Researcher: The target is a helix-turn-helix transcriptional regulator from Streptomyces.

Target sequence: MRLHGPAFKALRKAQGLSLRGLQDATGIDRRYLSQLERAEVDAIEAERADALAGALGVPTEAIAEGDPTVTAEAIEAPPIEMGDDELKRYTPEQIAERKWLPWTARKIRELAYARKIYAHRDGGRITLTREDIRRTSTLGAIEPFQGPAA

Starting minibinder sequence: MKKKIAKILRRFFNYYNAFLYLIIYKAKKKGLPKKEAFKLASKLWKRFMKKLYKVLLKLAKGNPKAEKEVKKIFFRFMEFLYNYMFNKVKEVI

Folding the sequences together gives this model.
């Protein structure tokens, strides 16, 4: 298998393990371990990789080189084509940059989490539809109106 | 430029994924609830995304078209990695 040397080194250091300590725990020569961390080794035996991962308290997948198709999908995916403006989602950054609301992206997000404006939350991400922006814009009207959050 | 961006994204994915596994396996061993494990993973995700953004903008410096493309790719990767984190916490915990 191919080990991701820099990630392996980062995990080792984060747990306070020296190369000598890891050598003592696994029986693997520390000079070889140093070569692994510098990405100077193309492949490692599965048994050795499992021993290293075990010493680090993680499964072997944690130190394996990631599947390049996972990141290629994030890069090569075409932009989402917005064929229906009613469904289009805008980020707080897009709204603030275009000055569609009178707040910074940070303030828009803060107000959305506080449920003081109209917005959508998808897996911890705040987005607004065109309708959300329109309805939020009307909340500032000064009339005999009391918001439901009061 | 795509090749350099892909290399940087793969590097960041591998680093984040390694620490994500460490966090969620420690959380599982301690019997922490999914919500607490998710909070820890999300905090790390935020730190990595801030650093990645700076690195990608630096790569595009001196080319306005490259900067626009970098920002678009960054937000796609940010969303991808968040979903990956969420699914991995559900799977392990």
């Amino acid at each position: 298998m191919r080990l991701h040397g820099p990630a392996f080194k980062a995990l080792r250091k984060a747990q306070g393990l020296s190369l000598r300590g890891l050598q003592d725990a696994t029986g693997i020569d520390r000079r070889y371990l140093s070569q692994l961390e510098r990405a100077e080794v193309d492949a490692i035996e599965a048994e050795r990789a499992d021993a290293l991962a075990g010493a680090l308290g993680v499964p072997t997948e944690a130190i394996a080189e990631g599947d390049p198709t996972v990141t290629a999908e994030a890069i090569e995916a075409p932009p989402i084509e917005m064929g229906d403006d009613e469904l289009k989602r805008y980020t707080p950054e897009q709204i603030a940059e275009r000055k569609w609301l009178p707040w910074t992206a940070r303030k828009i997000r803060e107000l959305a989490y506080a449920r003081k404006i109209y917005a959508h939350r998808d897996g911890g991400r705040i987005t607004l539809t065109r309708e959300d922006i329109r309805r939020t814009s009307t909340l500032g009207a000064i009339e005999p109106f009391q918001g439901p959050a009061a | 430029m795509k090749k350099k961006i892909a290399k940087i994204l793969r590097r960041f994915f591998n680093y984040y994924n390694a620490f994500l596994y460490l966090i969620i396996y420690k959380a599982k061993k301690k019997g922490l609830p999914k919500k607490e494990a998710f909070k820890l993973a999300s905090k790390l995700w935020k730190r990595f995304m801030k650093k990645l953004y700076k690195v990608l903008l630096k790569l595009a410096k001196g080319n306005p078209k490259a900067e626009k493309e970098v920002k678009k790719i960054f937000f796609r990767f940010m969303e991808f990695l968040y979903n990956y984190m969420f699914n991995k916490v559900k799977e392990v915990i």

Every structure and binding outcome here comes from prediction, not measurement.

In the binder's helix 3, R76 hydrogen-bonds to the backbone of target A77 and rests against target P79. Is predicted complex formation favoured or disfavoured by R76N?

Modeller: Favoured, so this becomes the best design so far. The binder shifts and N76 meets target A74 and I80. The shorter side chain may let helix 3 settle more comfortably.

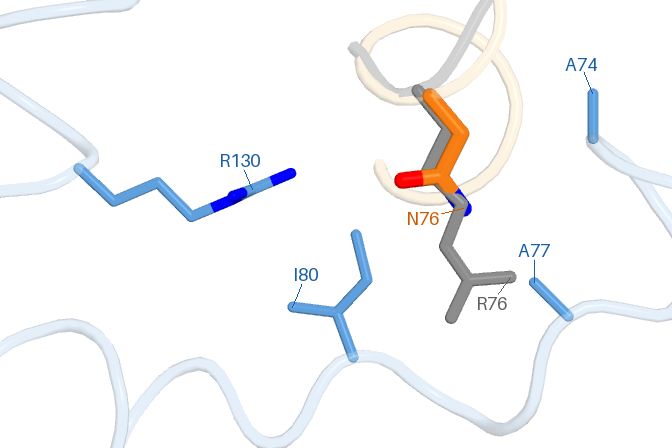
R76N near target A74, A77, I80 and R130, with the old side chain gray, the new one orange and target residues blue. In every panel, a dashed line is a polar contact in that particular model; the description keeps to bonds found in a majority of the models.

Researcher: Binder I5, in helix 1, contacts target I75, while F38, in helix 2, grazes target P144. With I5S and F38V, is the binder expected to attach better?

Modeller: No, far less well. No reliable pose emerges. Serine may remove a useful hydrophobic contact, but either substitution could be responsible.

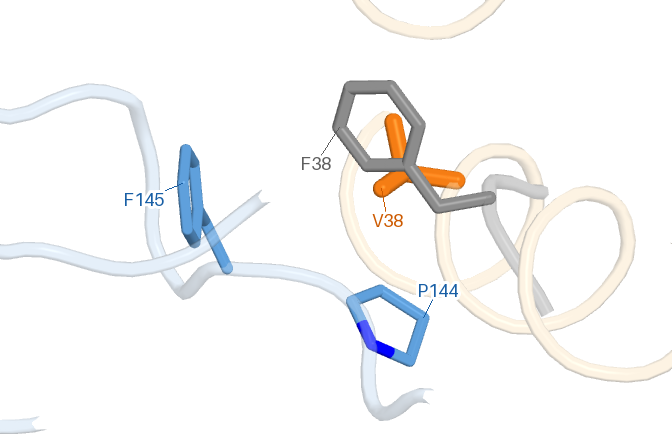
F38V near target P144 and F145.

Researcher: Binder Y82, in helix 3, has no steady target contact. Does the Y82F variant gain or lose predicted affinity?

Modeller: It loses predicted affinity. F82 also lacks a steady partner, and the pose shifts, taking binder N76 off target A74. The contacts don't explain why the hydroxyl matters.

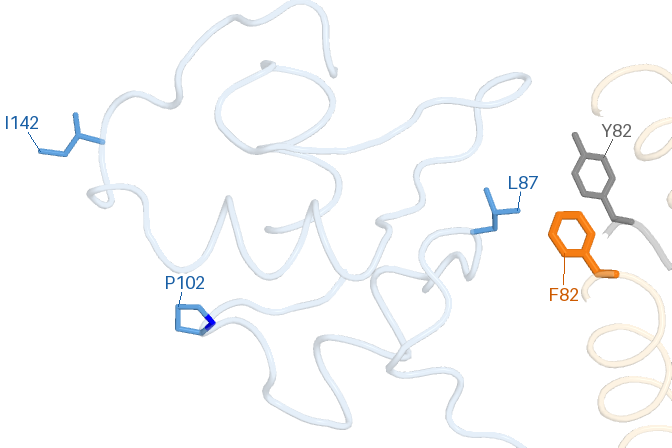
Y82F with target L87, P102 and I142.

Researcher: Evaluate F38W, at the position grazing target P144, against the best design so far.

Modeller: It probably underperforms by a wide margin, with no dependable pose. So light a contact hardly explains that; tryptophan's bulk might disturb the binder's own packing.

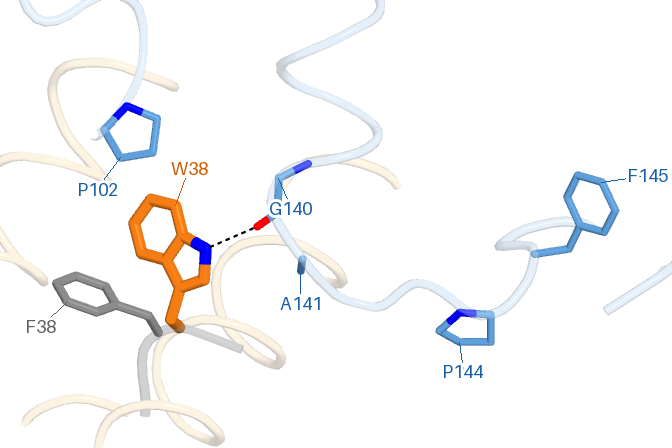
F38W with target P102, G140, A141, P144 and F145.

Researcher: Binder F77, in helix 3, lies against target A74. Before I order F77D, does it hurt predicted binding?

Modeller: Yes, predicted binding suffers badly, and the binder cannot be placed with confidence. Burying a carboxylate in place of a hydrophobic ring is probably costly.

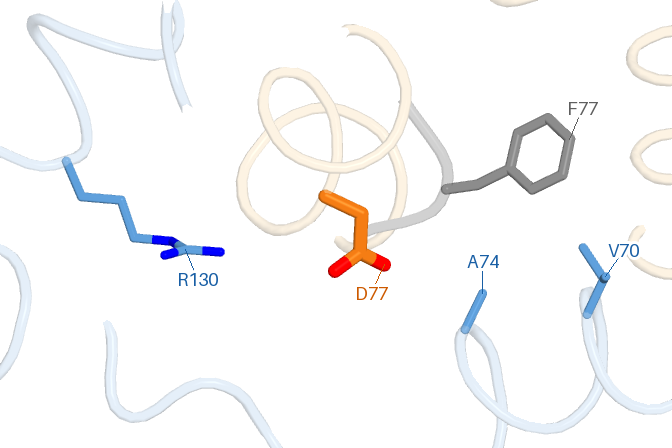
F77D near target V70, A74 and R130.

Researcher: Binder K72, also in helix 3, touches target P79. Is modelled complex formation favoured by K72Y together with F77H, at the contact with target A74?

Modeller: Strongly disfavoured, with no convincing pose. Both variants that make position 77 more polar fare poorly, suggesting it needs a hydrophobic side chain, though K72Y may contribute.

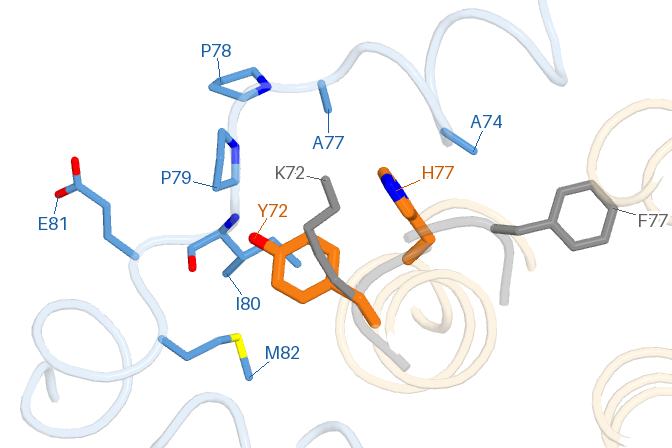
K72Y and F77H near target A74, A77, P79 and I80.

Researcher: Binder L22 nestles among target L11, Q15 and V58; binder K46 and F75 touch target G140 and R134, respectively. After L22E, K46L and F75I, is attachment predicted to improve?

Modeller: No, it is much poorer, and the pose is uncertain. I suspect the charge that L22E brings to a largely hydrophobic patch, but its effect isn't isolated.

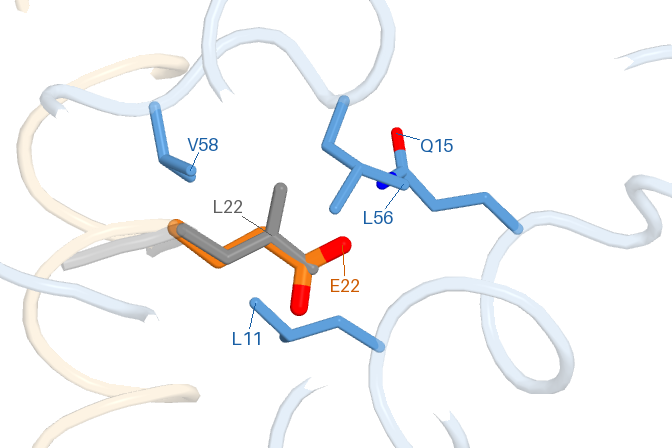
L22E among target L11, Q15, L56 and V58.

Researcher: Binder R11, in helix 1, brushes target P6, and K72 contacts target P79. Does the variant with R11D and K72R gain or lose predicted affinity?

Modeller: It gains predicted affinity, and both substitutions carry forward. D11 hydrogen-bonds to target H4, while binder N14 loses its bond there. R72 keeps the P79 contact and hydrogen-bonds to the backbone of target I75 and A77, plausibly because arginine can reach several carbonyls. Either substitution could supply the gain.

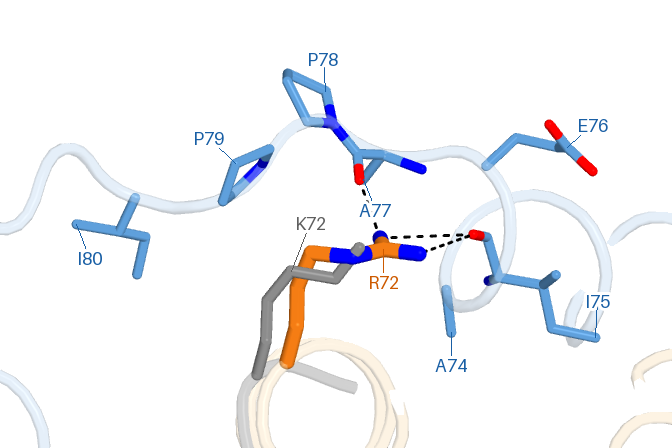
K72R near target I75, A77 and P79.

Researcher: Binder F19, in helix 1, covers target A10 and A14; F38 now has no steady partner, and F75 skims target R134. How does a variant with F19L, F38V and F75L compare with the best design so far?

Modeller: It probably underperforms. L19 keeps target A10 but loses A14, and L75 grazes target I80. Smaller side chains may pack less fully. F38V permits a pose here, hinting that I5S contributed to the earlier loss, although the backgrounds differ.

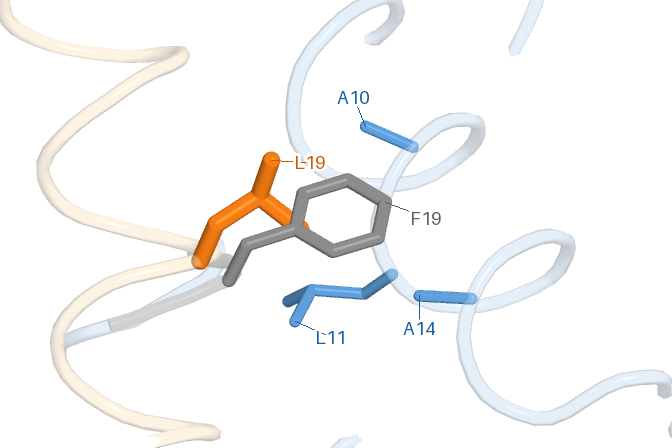
F19L near target A10, L11 and A14.

Researcher: Binder Y21, in helix 1, lies across target P59, E61 and A62. In helix 3, F75 skims target R134 and E79 has no steady partner. Before I order Y21Q, F75L and E79M together, do they hurt predicted binding?

Modeller: Yes, severely, leaving no trustworthy pose. Since F75L allowed one before, losing tyrosine's broad ring is a likely cause, though E79M isn't excluded.

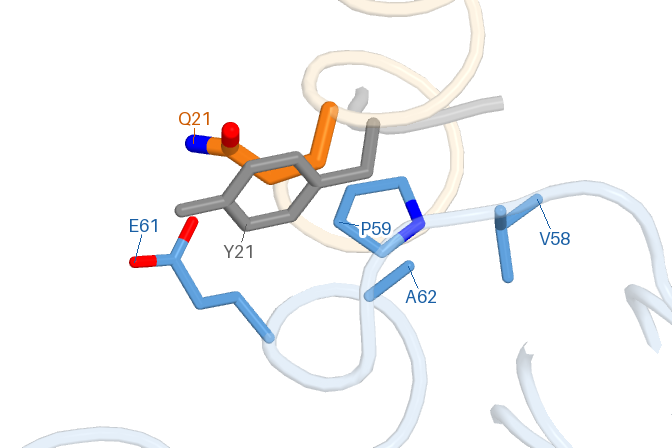
Y21Q with target V58, P59, E61 and A62.

Researcher: Binder A18 and L22 both contact target L11, with L22 also reaching target Q15 and V58. Do A18L and L22W favour or disfavour the modelled complex?

Modeller: They strongly disfavour it, and no clear placement emerges. Enlarging neighbours on the same face of helix 1 probably overcrowds a snug fit.

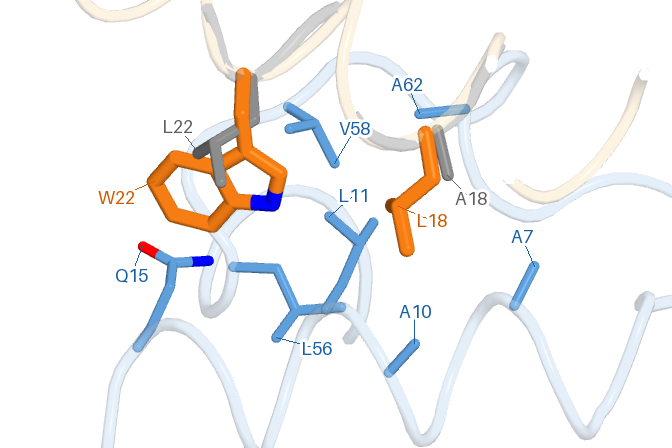
A18L and L22W near target A7, L11, Q15 and V58.

Researcher: Along helix 1, Y15 touches target P6, A7 and A10, Y25 touches target P59, and K26 has no steady partner. With Y15M, Y25M and K26R, is the binder expected to attach better?

Modeller: Yes, it is predicted to attach better, and all three are kept. The methionines preserve the tyrosines' contacts, while R26 brushes target Q15. As the pose shifts, binder K2 gains a salt bridge to target E76. Flexible methionines may ease that adjustment, but the credit belongs to the set.

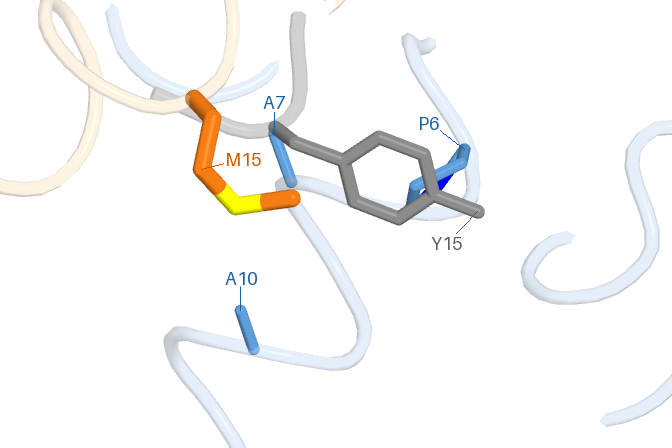
Y15M near target P6, A7 and A10.

Researcher: Besides that salt bridge, binder K2 touches target I75, and F19 now contacts target A10, L11 and A14. Does the variant with K2R and F19L gain or lose predicted affinity?

Modeller: It gains, becoming the best design so far. R2 retains both interactions. L19 gives up target A14, while binder A18 reaches target A7 and L22 regains target Q15. Helix 1 may sit better, but F19L also appeared in a poorer variant, so leucine alone can't be credited.

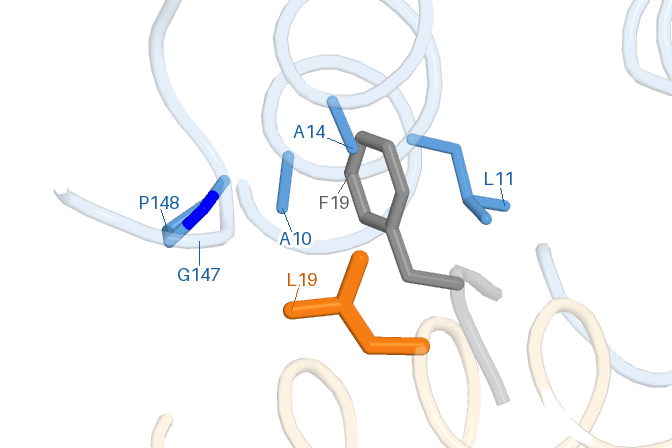
F19L with target A10, L11, A14, G147 and P148.

Researcher: Binder A6, in helix 1, lightly touches target T71 and I75, and K46, in helix 2, grazes target S137. Evaluate A6Y with K46R.

Modeller: It probably matches the best design so far, so neither is kept. Y6 meets target A72 and I75 and hydrogen-bonds to target E76; R46 meets target P102. These contacts may only repay the cost of ordering and desolvating larger side chains.

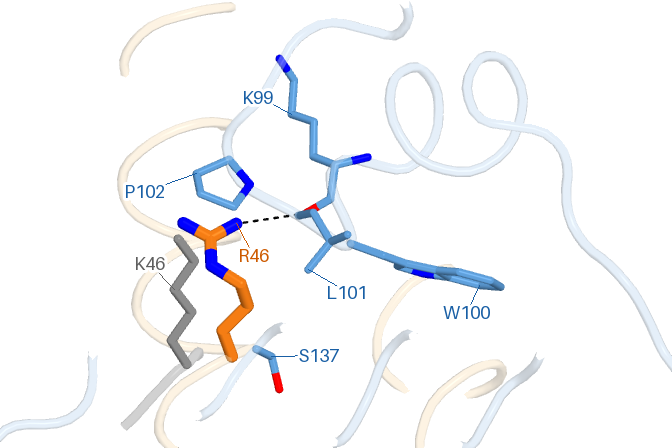
K46R with target W100, P102 and S137.

Researcher: Binder I8, in helix 1, has no steady target contact, while E79 now rests on target W100. Before I order I8T with E79Q, do they hurt predicted binding?

Modeller: No, they are essentially neutral, and aren't adopted. Neither new residue holds a steady contact, suggesting that touching target W100 adds little.

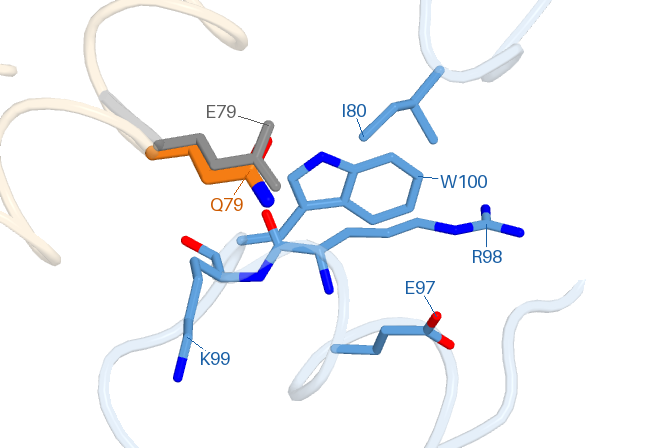
E79Q with target I80, R98, K99 and W100.

Researcher: Binder L19 contacts target A10 and L11, and F80, in helix 3, contacts target V70. Is predicted complex formation favoured or disfavoured by L19P with F80L?

Modeller: Disfavoured. P19 only grazes target L11, L80 moves to target E73, A74 and I80, and binder F13 also loses target V70. Proline probably distorts helix 1, though losing the ring at 80 could matter too.

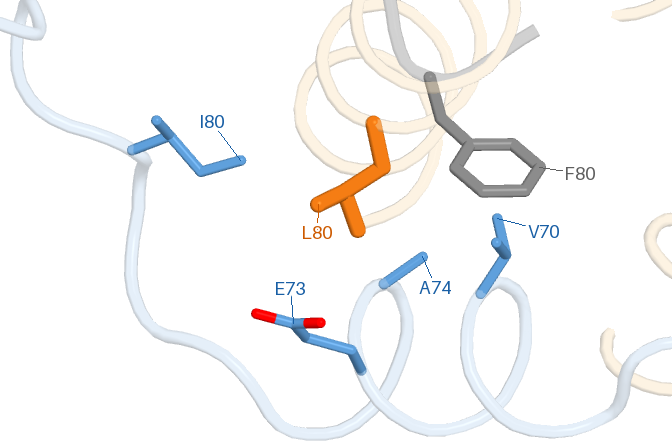
F80L near target V70, E73, A74 and I80.

Researcher: In helix 3, binder F74 leans on target R134, and E79 on target W100. After F74Y and E79V, is the binder expected to attach better?

Modeller: No, about as before, so neither carries forward. Y74 has no steady contact, while V79 still meets target W100. Both positions seem to tolerate some change.

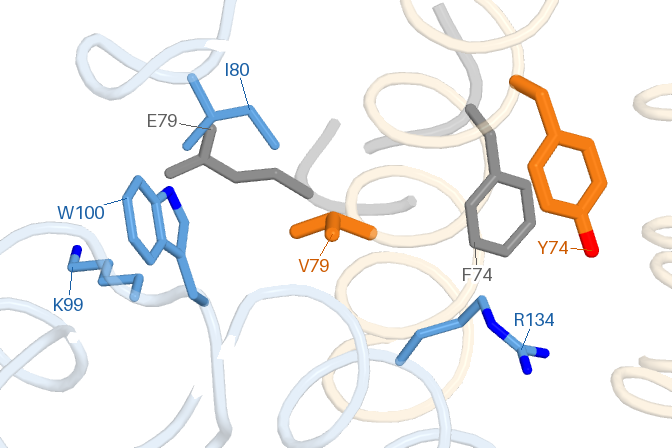
F74Y and E79V with target I80, K99, W100 and R134.

Researcher: Which design is best overall?

Modeller: The one carrying K2R, R11D, Y15M, F19L, Y25M, K26R, K72R and R76N. It is predicted to bind far better than the start, with a confidently modelled interface.

Final sequence: MRKKIAKILRDFFNMYNALLYLIIMRAKKKGLPKKEAFKLASKLWKRFMKKLYKVLLKLAKGNPKAEKEVKRIFFNFMEFLYNYMFNKVKEVI

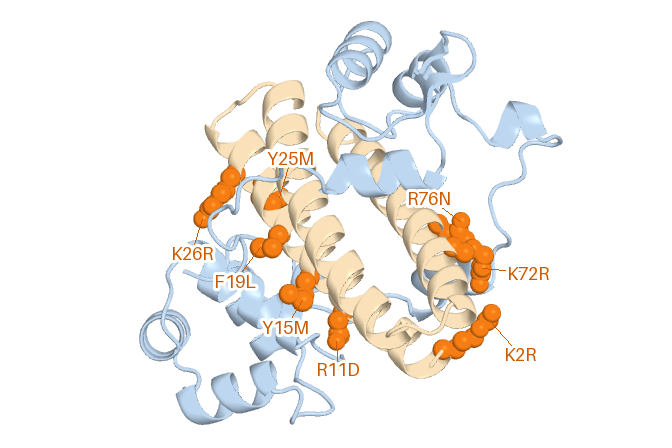
The whole final complex, with the target pale blue, the binder pale orange and side chains that differ from the start as orange spheres.

Researcher: What does this target want from a binder?

Modeller: The predictions favour an interface carried by binder helices 1 and 3, though most preferences are inferred from combined substitutions.

On helix 1, they favour a small residue at 18 and leucine at 22 against target L11, tyrosine at 21 across target P59, E61 and A62, and a hydrophobic residue at 5 against target I75. Methionine fits at 15 and 25, and leucine at 19. On helix 3, they favour asparagine over arginine at 76, phenylalanine at 77 against target T71 and A74, and tyrosine over phenylalanine at 82.

Around this packing, the favoured design places polar partners: binder R2 for target E76, D11 for target H4, and R72 for the backbone of target I75 and A77.

The predictions argue against acidic residues at binder positions 22 and 77, enlarging 18 and 22 together, proline at 19 and tryptophan at 38. Extra contacts alone don't ensure better predicted binding.